Biochemist: The target is the bacterial enzyme 2-amino-4-hydroxy-6-hydroxymethyldihydropteridine pyrophosphokinase: MGLGTNGGGPESALQNPQPSTVSENASSVSAWIGLGGNLNDPADTFLQALDALRAISGVTLEAVSSLYRTAPLGLVDQPDFLNAITRIRTQLSPVELLQCLLQIEADLGRVRTAQRFSPRLIDLDLLLYGDICVETPELTVPHPRMHQRRFVLEPLAELEGELRFPGGTMLGEWLDSCPAQSVEKIGRLVGSPEKPSRNHTPTP

The starting design is an 82-residue minibinder: DFAIRFMRRLLRRVSGDSKASETLRRYLRILKSYKSPLSRIVFLLSVYRRHPELVKDERAELFREAEREGISREEAERFLER

Co-folded model of the target and the binder:
């Protein structure tokens, strides 16, 4: 454990953050990561975040949603947000994964775009981790506000169709009760460097 | 530097809550691992977005320092709203 983290080693004792014993070995589990950014170059930033996630030992990307444009909540005087979701498979614990997400945010924030020389601010939220709940000072999973966020629920529905959350609620139920919000699918996150054939030709 | 002093001030403010203190000490260790002031400010914004109650009275100061690193107030506000 601790492989691939930048924490300088296994300093944290195995405190067992879950109520169960952590003795069963972590085979991999699915986790869902929300990506959020501003209009300025969020697609490229999202691709770089996905590359950073893919580079973590014990992490594989299973699926990536389309890119969505979302109106800001409340204050109408701001540009739209861009959102996407990726489902990953991970051997990292929830807290280890969160630490990687915070580090990717900081690392990408250091990189300035050629257009503006301003930092690229991206957020990476841990939305779901397997079928468990986590509540610690650092982390609440499932994400505590996702049921109120169409910009999370819509991309999640694209990836999963239907999904049962911890506690038994179905994604369709949350979509039905979620407040109205302008959320538009605007395109796919294309250009994965790992595409097996040529660029994008759909021919067999 | 500013980010380290800022985090230490927050840590002092929560000193009566052992769980919050331990969380902030963990964040301080991560923060110290960055050499770039910009990375440190982005990390602070990332922490604030997840824990707005910890930074409630320090928002203006954090935004001024983010502006010194090239993050406009508007960009910082939008990041926190996500």
């Amino acid at each position: 454990m601790g492989l691939g983290t930048n924490g300088g080693g296994p300093e944290s004792a195995l405190q067992n953050p879950q109520p169960s014993t952590v003795s069963e070995n972590a085979s991999s589990v699915s986790a869902w990561i929300g990506l959020g950014g501003n209009l300025n170059d969020p697609a490229d930033t999202f691709l770089q975040a996905l590359d950073a996630l893919r580079a973590i030992s014990g992490v594989t990307l299973e699926a990536v949603s389309s890119l969505y444009r979302t109106a800001p909540l409340g204050l109408v005087d701001q540009p739209d947000f861009l959102n996407a979701i990726t489902r990953i498979r991970t051997q990292l614990s929830p807290v280890e994964l969160l630490q990687c997400l915070l580090q990717i945010e900081a690392d990408l924030g250091r990189v300035r775009t050629a257009q503006r020389f301003s930092p690229r601010l991206i957020d990476l939220d841990l939305l779901l981790y397997g079928d468990i709940c986590v509540e610690t000072p650092e982390l609440t999973v499932p994400h505590p506000r996702m049921h109120q966020r169409r910009f999370v629920l819509e991309p999640l529905a694209e990836l999963e169709g239907e999904l049962r959350f911890p506690g038994g609620t179905m994604l369709g139920e949350w979509l039905d009760s979620c407040p109205a919000q302008s959320v538009e699918k605007i395109g796919r996150l294309v250009g994965s460097p790992e595409k097996p054939s040529r660029n994008h030709t759909p021919t067999p | 530097d500013f980010a380290i002093r800022f985090m230490r001030r927050l840590l002092r403010r929560v000193s009566g809550d052992s769980k919050a203190s331990e969380t902030l000490r963990r964040y301080l260790r991560i923060l110290k691992s960055y050499k770039s002031p910009l990375s440190r400010i982005v990390f602070l914004l990332s922490v604030y977005r997840r824990h707005p109650e910890l930074v409630k009275d320090e928002r203006a100061e954090l935004f001024r320092e983010a502006e010194r690193e090239g993050i406009s107030r508007e960009e910082a506000e939008r990041f926190l709203e996500r």

Where does it sit?

Structural biologist: All the structures and binding outcomes here are computed, not measured. The binder's second helix meets target Gln99, Pro137 and Glu138. Its third lies along the target helix bearing Leu102, Glu105 and Ala106, and reaches an acidic strand at Asp123 and Asp125. Its fifth helix and tail extend toward target Asn38, Pro79 and Phe81.

Biochemist: The first round combines F43M and R78Y. What happens?

Structural biologist: Binder Phe43 rests against target Leu102, while binder Arg78 lies against target Phe81 and hydrogen-bonds to Asn38 and the Pro79 backbone. The pair scores below the start, which remains the template, our best design so far. No reliable pose emerges, and the two effects cannot be separated.

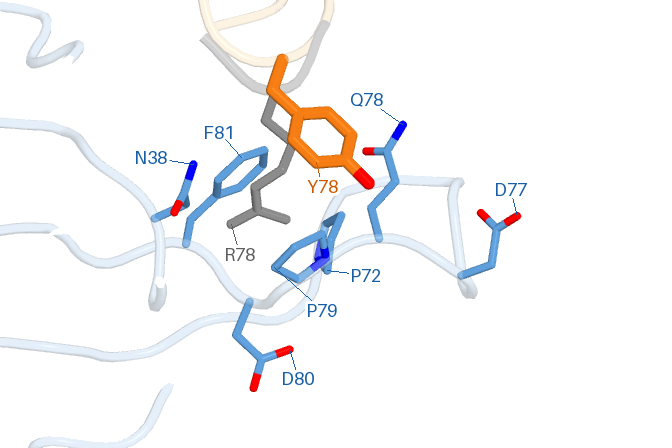
R78Y, with the old side chain gray, the new one orange, and target residues including Asn38, Pro79 and Phe81 blue. Only one of the repeated predictions is pictured each time, with dashes for its possible hydrogen bonds; the discussion ignores those that don't recur across predictions.

Biochemist: What about L38D, in the third helix?

Structural biologist: The leucine nestles against target Gly109, Arg110 and Pro119. Predicted affinity falls sharply, and the model cannot place the binder with confidence. Despite the nearby arginine, this patch probably prefers a nonpolar side chain to a carboxylate.

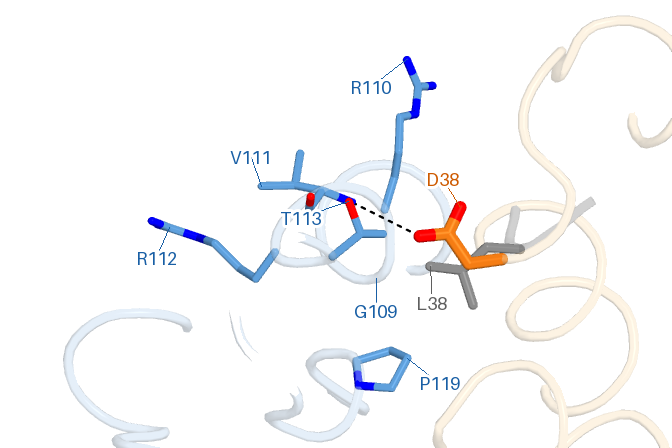
L38D beside target Gly109, Arg110 and Pro119.

Biochemist: And Y27L, in the second helix?

Structural biologist: The tyrosine only grazes target Leu102 and Glu138. The variant is far less likely to bind, by the model, and has no dependable pose. Such light contacts don't explain the loss, though the ring may help brace the binder's helices.

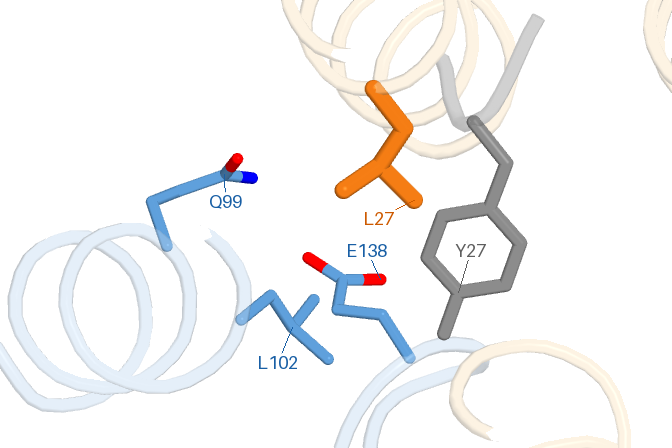
Y27L near target Gln99, Leu102 and Glu138.

Biochemist: What does E77N do in the fifth helix?

Structural biologist: That glutamate has no lasting contact with the target. Its replacement is computed to be very unfavorable, leaving the binder's placement uncertain. The interface offers no explanation; asparagine's poor fit in helices is one possibility.

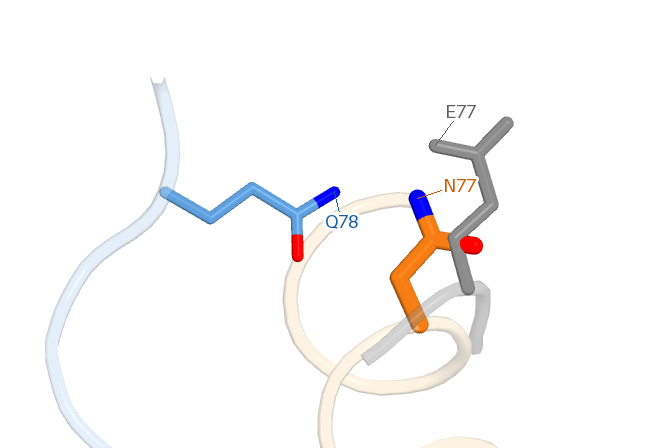
E77N near target Gln78, with the variant laid onto the earlier pose.

Biochemist: Next is T23V, in the second helix.

Structural biologist: The threonine leans on target Glu138. Predicted affinity rises, and this variant becomes the template. Valine keeps that contact. Elsewhere, binder Arg82 gains a hydrogen bond to target Asn38 and leaves Gly36, while binder Arg49 loses its salt bridge to target Asp123. Trading a hydroxyl for a methyl may better suit the glutamate's hydrocarbon stem.

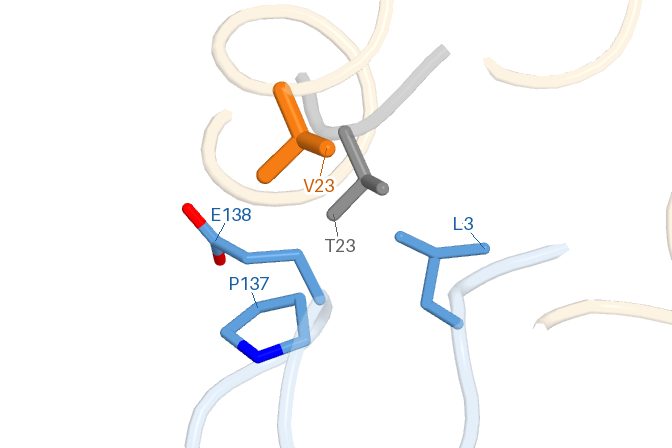
T23V beside target Pro137 and Glu138.

Biochemist: How do R50S and E75K fare together?

Structural biologist: Binder Arg50, in the third helix, forms salt bridges with target Glu105 and Asp125, hydrogen-bonds to the Leu124 backbone, and touches Leu98 and Leu102. Binder Glu75, in the fifth, hydrogen-bonds to target Ser118. The combination is predicted to be harmful. The binder adopts another pose, with its Ser50 bonding backbone to backbone with target Arg120 and its Lys75 against target Leu73. Lost charge pairing is a plausible cause, but either replacement could contribute.

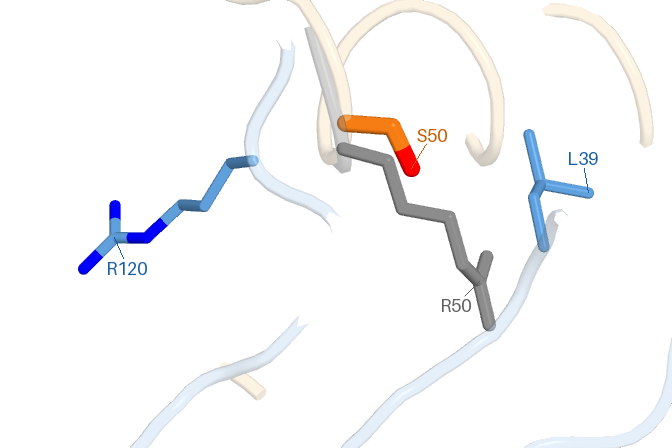
R50S near target Leu39 and Arg120, with the old binder laid onto the new pose.

Biochemist: What about L38N?

Structural biologist: The leucine still covers target Gly109, Arg110 and Pro119. This variant scores below the template. Asparagine merely brushes the first two and loses the proline, suggesting that even an uncharged polar group substitutes poorly for leucine.

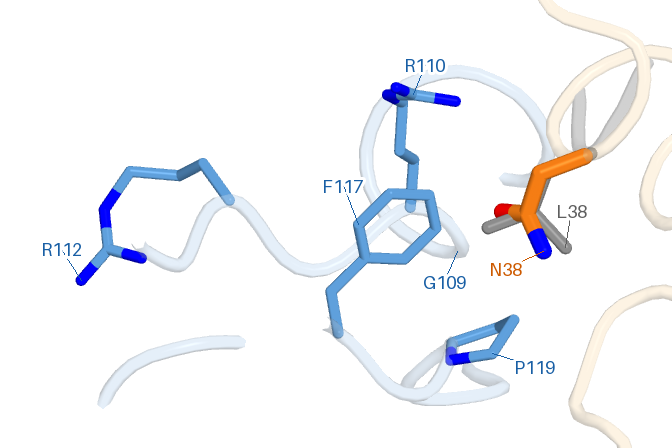
L38N with target Gly109, Arg110 and Pro119.

Biochemist: The next round pairs S39L with R82K.

Structural biologist: Binder Ser39, in the third helix, skims target Ala106 and Arg110. The binder's terminal Arg82 pairs with target Asp123, touches Gly37 and Phe81, and hydrogen-bonds to Asn38, the Leu121 backbone and, through its own backbone, Arg149. Predicted affinity falls steeply, with no convincing pose. Lysine may be unable to reproduce arginine's network, although the new leucine could also be responsible.

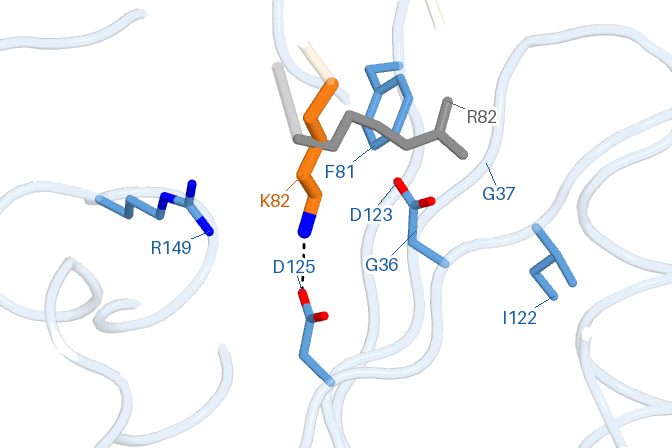
R82K among target Gly37, Phe81, Asp123 and Arg149.

Biochemist: L38D comes up again, now on the template carrying T23V.

Structural biologist: It replaces the same leucine against target Gly109, Arg110 and Pro119, and is computed to be unfavorable. This time there is a pose: aspartate touches target Arg110 and Val111 and hydrogen-bonds to the latter's backbone. Binder Arg82 loses its hydrogen bonds to target Asn38 and Leu121. The new bond apparently cannot repay what is lost.

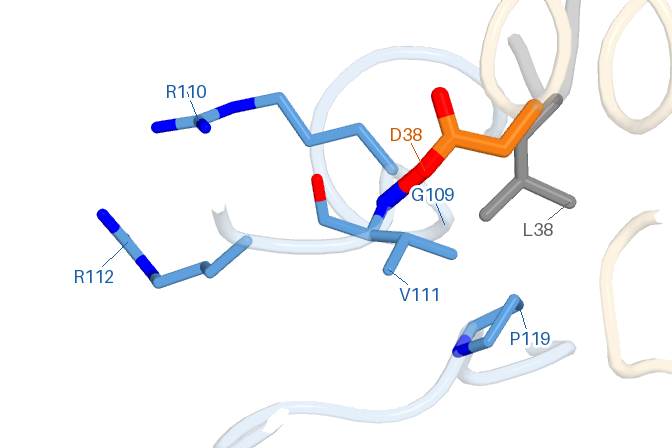
L38D near target Arg110, Val111 and Pro119.

Biochemist: What happens with R78T, in the fifth helix?

Structural biologist: In this template, the arginine lies along target Gln78, Pro79 and Phe81, hydrogen-bonding to the glutamine and the proline's backbone. The variant scores far below the template and cannot be reliably positioned. Short, branched threonine may both miss that surface and strain the helix.

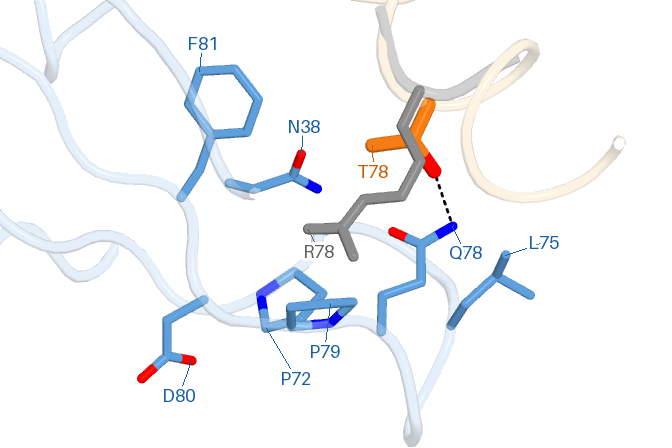
R78T beside target Gln78, Pro79 and Phe81.

Biochemist: And R78M?

Structural biologist: It replaces the same arginine, with the same partners. The design is less likely to bind, by the model. Methionine still reaches target Pro79 and Phe81 but makes neither hydrogen bond. Salt bridges appear from binder Arg49 to target Asp123 and from binder Glu75 to target Arg116, yet in this template they seem not to compensate.

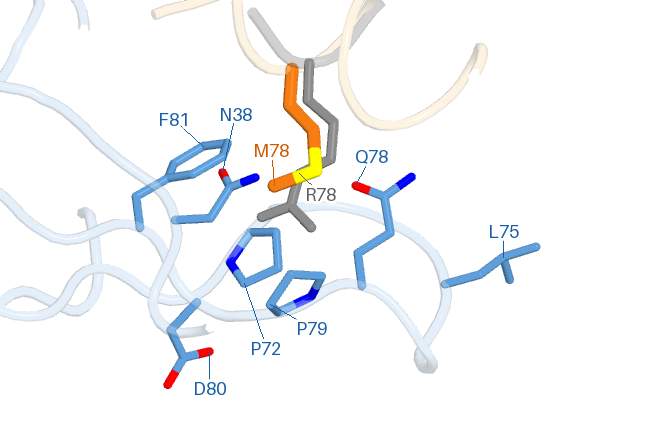
R78M with target Gln78, Pro79 and Phe81.

Biochemist: What about Y34F with S39Q?

Structural biologist: Binder Tyr34, in the loop before the third helix, rests on target Ala106, and binder Ser39 lightly touches target Ala106 and Arg110. The pair is predicted to be helpful, and both join the template. Phenylalanine contacts target Gln103 as well as Ala106, while glutamine settles against target Ala106 and Arg110 and hydrogen-bonds to Asp107. Fuller coverage of this target helix probably helps, though neither replacement can be credited alone.

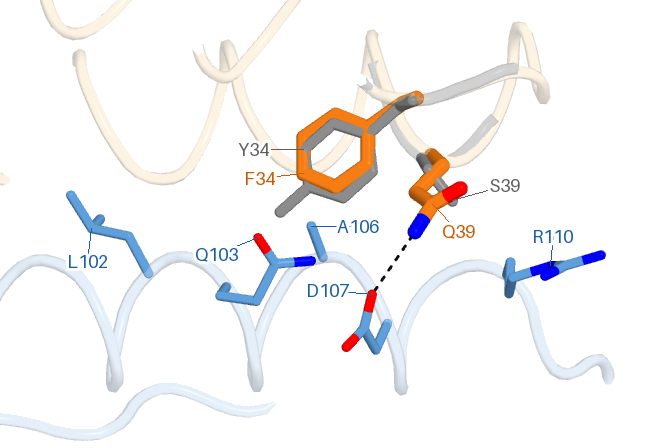
Y34F and S39Q along target Gln103, Ala106, Asp107 and Arg110.

Biochemist: How does R50Q fare?

Structural biologist: The arginine still bridges target Glu105 and Asp125, bonds to the Leu124 backbone, and touches Leu98 and Leu102. Its replacement is predicted to be very harmful, and no trustworthy pose remains. Glutamine, like serine earlier, is shorter and neutral, so this acidic patch likely needs reach and positive charge.

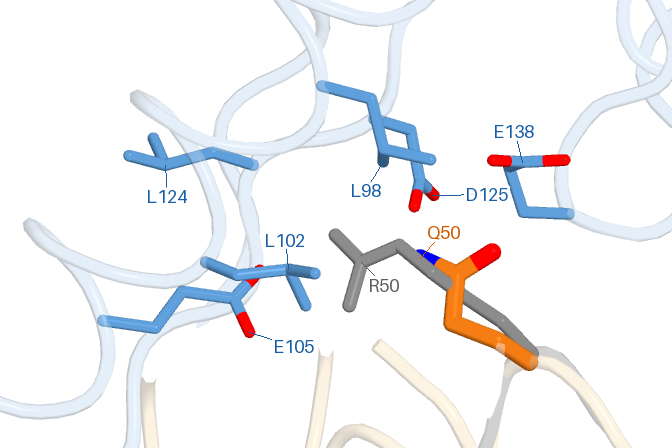
R50Q near target Glu105, Leu124 and Asp125, with the variant laid onto the earlier pose.

Biochemist: And I30M, in the second helix?

Structural biologist: The isoleucine now makes only glancing contact with target Gln99 and Gln103. The variant scores above the template and takes its place. Methionine lies against target Gln99, and binder Arg26 gains contact there too. A longer, flexible side chain may close a small gap.

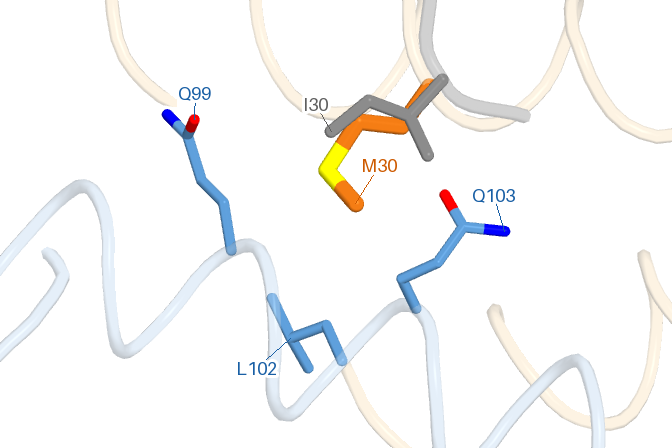
I30M beside target Gln99, Leu102 and Gln103.

Biochemist: What does R78N do?

Structural biologist: Here the arginine hydrogen-bonds to target Asn38, Gln78 and the Pro79 backbone, and touches Phe81. Predicted affinity is about unchanged, so the template stays. Asparagine makes no persistent target contact, and binder Arg26 leaves target Gln99. The contacts don't explain this tolerance. Perhaps the replacements adopted since the earlier rounds at this position make the arginine dispensable.

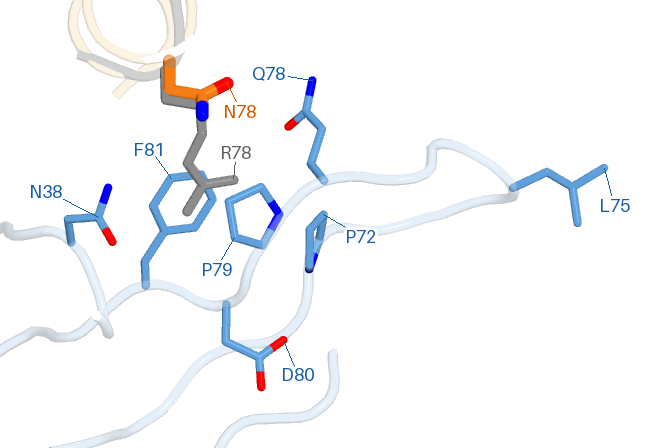
R78N near target Asn38, Gln78, Pro79 and Phe81.

Biochemist: And V42I, in the third helix?

Structural biologist: The valine sits against target Ala106, Gly109 and Leu121. The replacement is predicted to be harmless but no real gain, and is not kept. Isoleucine has the same partners; binder His51 gains a hydrogen bond to the target's Pro137 backbone, while binder Leu38 loses touch with target Gly109. There seems to be room for the extra carbon, but little reward.

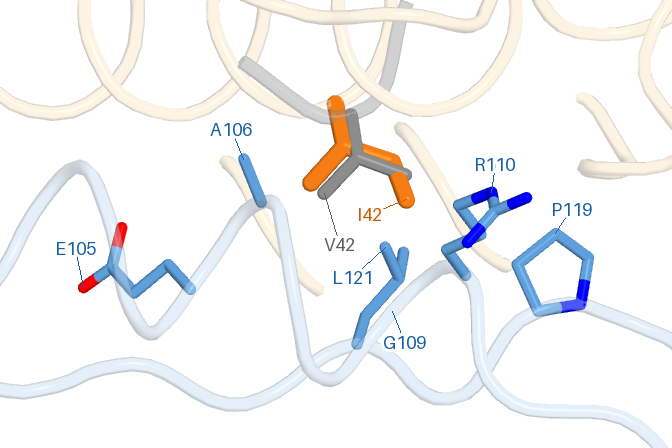
V42I among target Ala106, Gly109 and Leu121.

Biochemist: Which design is best overall?

Structural biologist: The one carrying T23V, I30M, Y34F and S39Q. It scores far above the start, and its interface is predicted with confidence. Its sequence is: DFAIRFMRRLLRRVSGDSKASEVLRRYLRMLKSFKSPLQRIVFLLSVYRRHPELVKDERAELFREAEREGISREEAERFLER

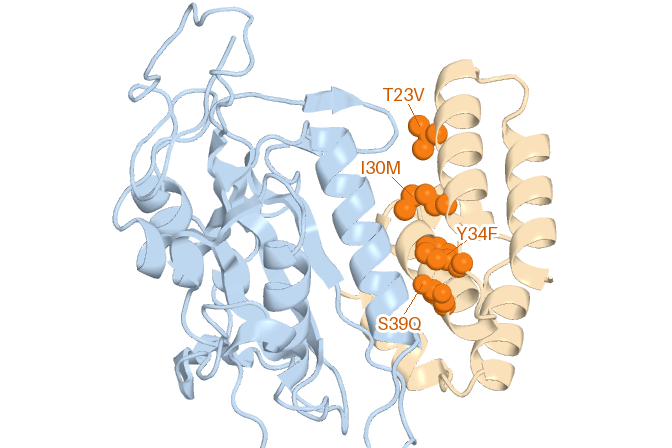
The final complex, with the target pale blue, the binder pale orange, and side chains that differ from the start as orange spheres.

Biochemist: So what does this target want from a binder?

Structural biologist: The predictions favor positive charge facing the acidic patch. Binder Arg49 and Arg50 pair with target Glu105 and Asp125, and binder Arg82 with target Asp123. The evidence is clearest for Arg50, the only one of these replaced alone.

They also favor nonpolar coverage of the neighboring target helix, through binder Phe34, Leu38, Phe43 and valine or isoleucine at 42. Binder Gln39, favored together with Phe34, adds a hydrogen bond to target Asp107. On the binder's second helix, they prefer small, nonpolar Val23, aromatic Tyr27 and flexible Met30. Arginine is a sensible choice at binder position 78, although asparagine is tolerated in the best design.

By the model, avoid short polar side chains at binder position 38, neutral ones at 50, leucine at 27, and threonine or methionine at 78. Keep binder Glu77 too, since a residue with no stable target contact can still matter greatly to predicted binding.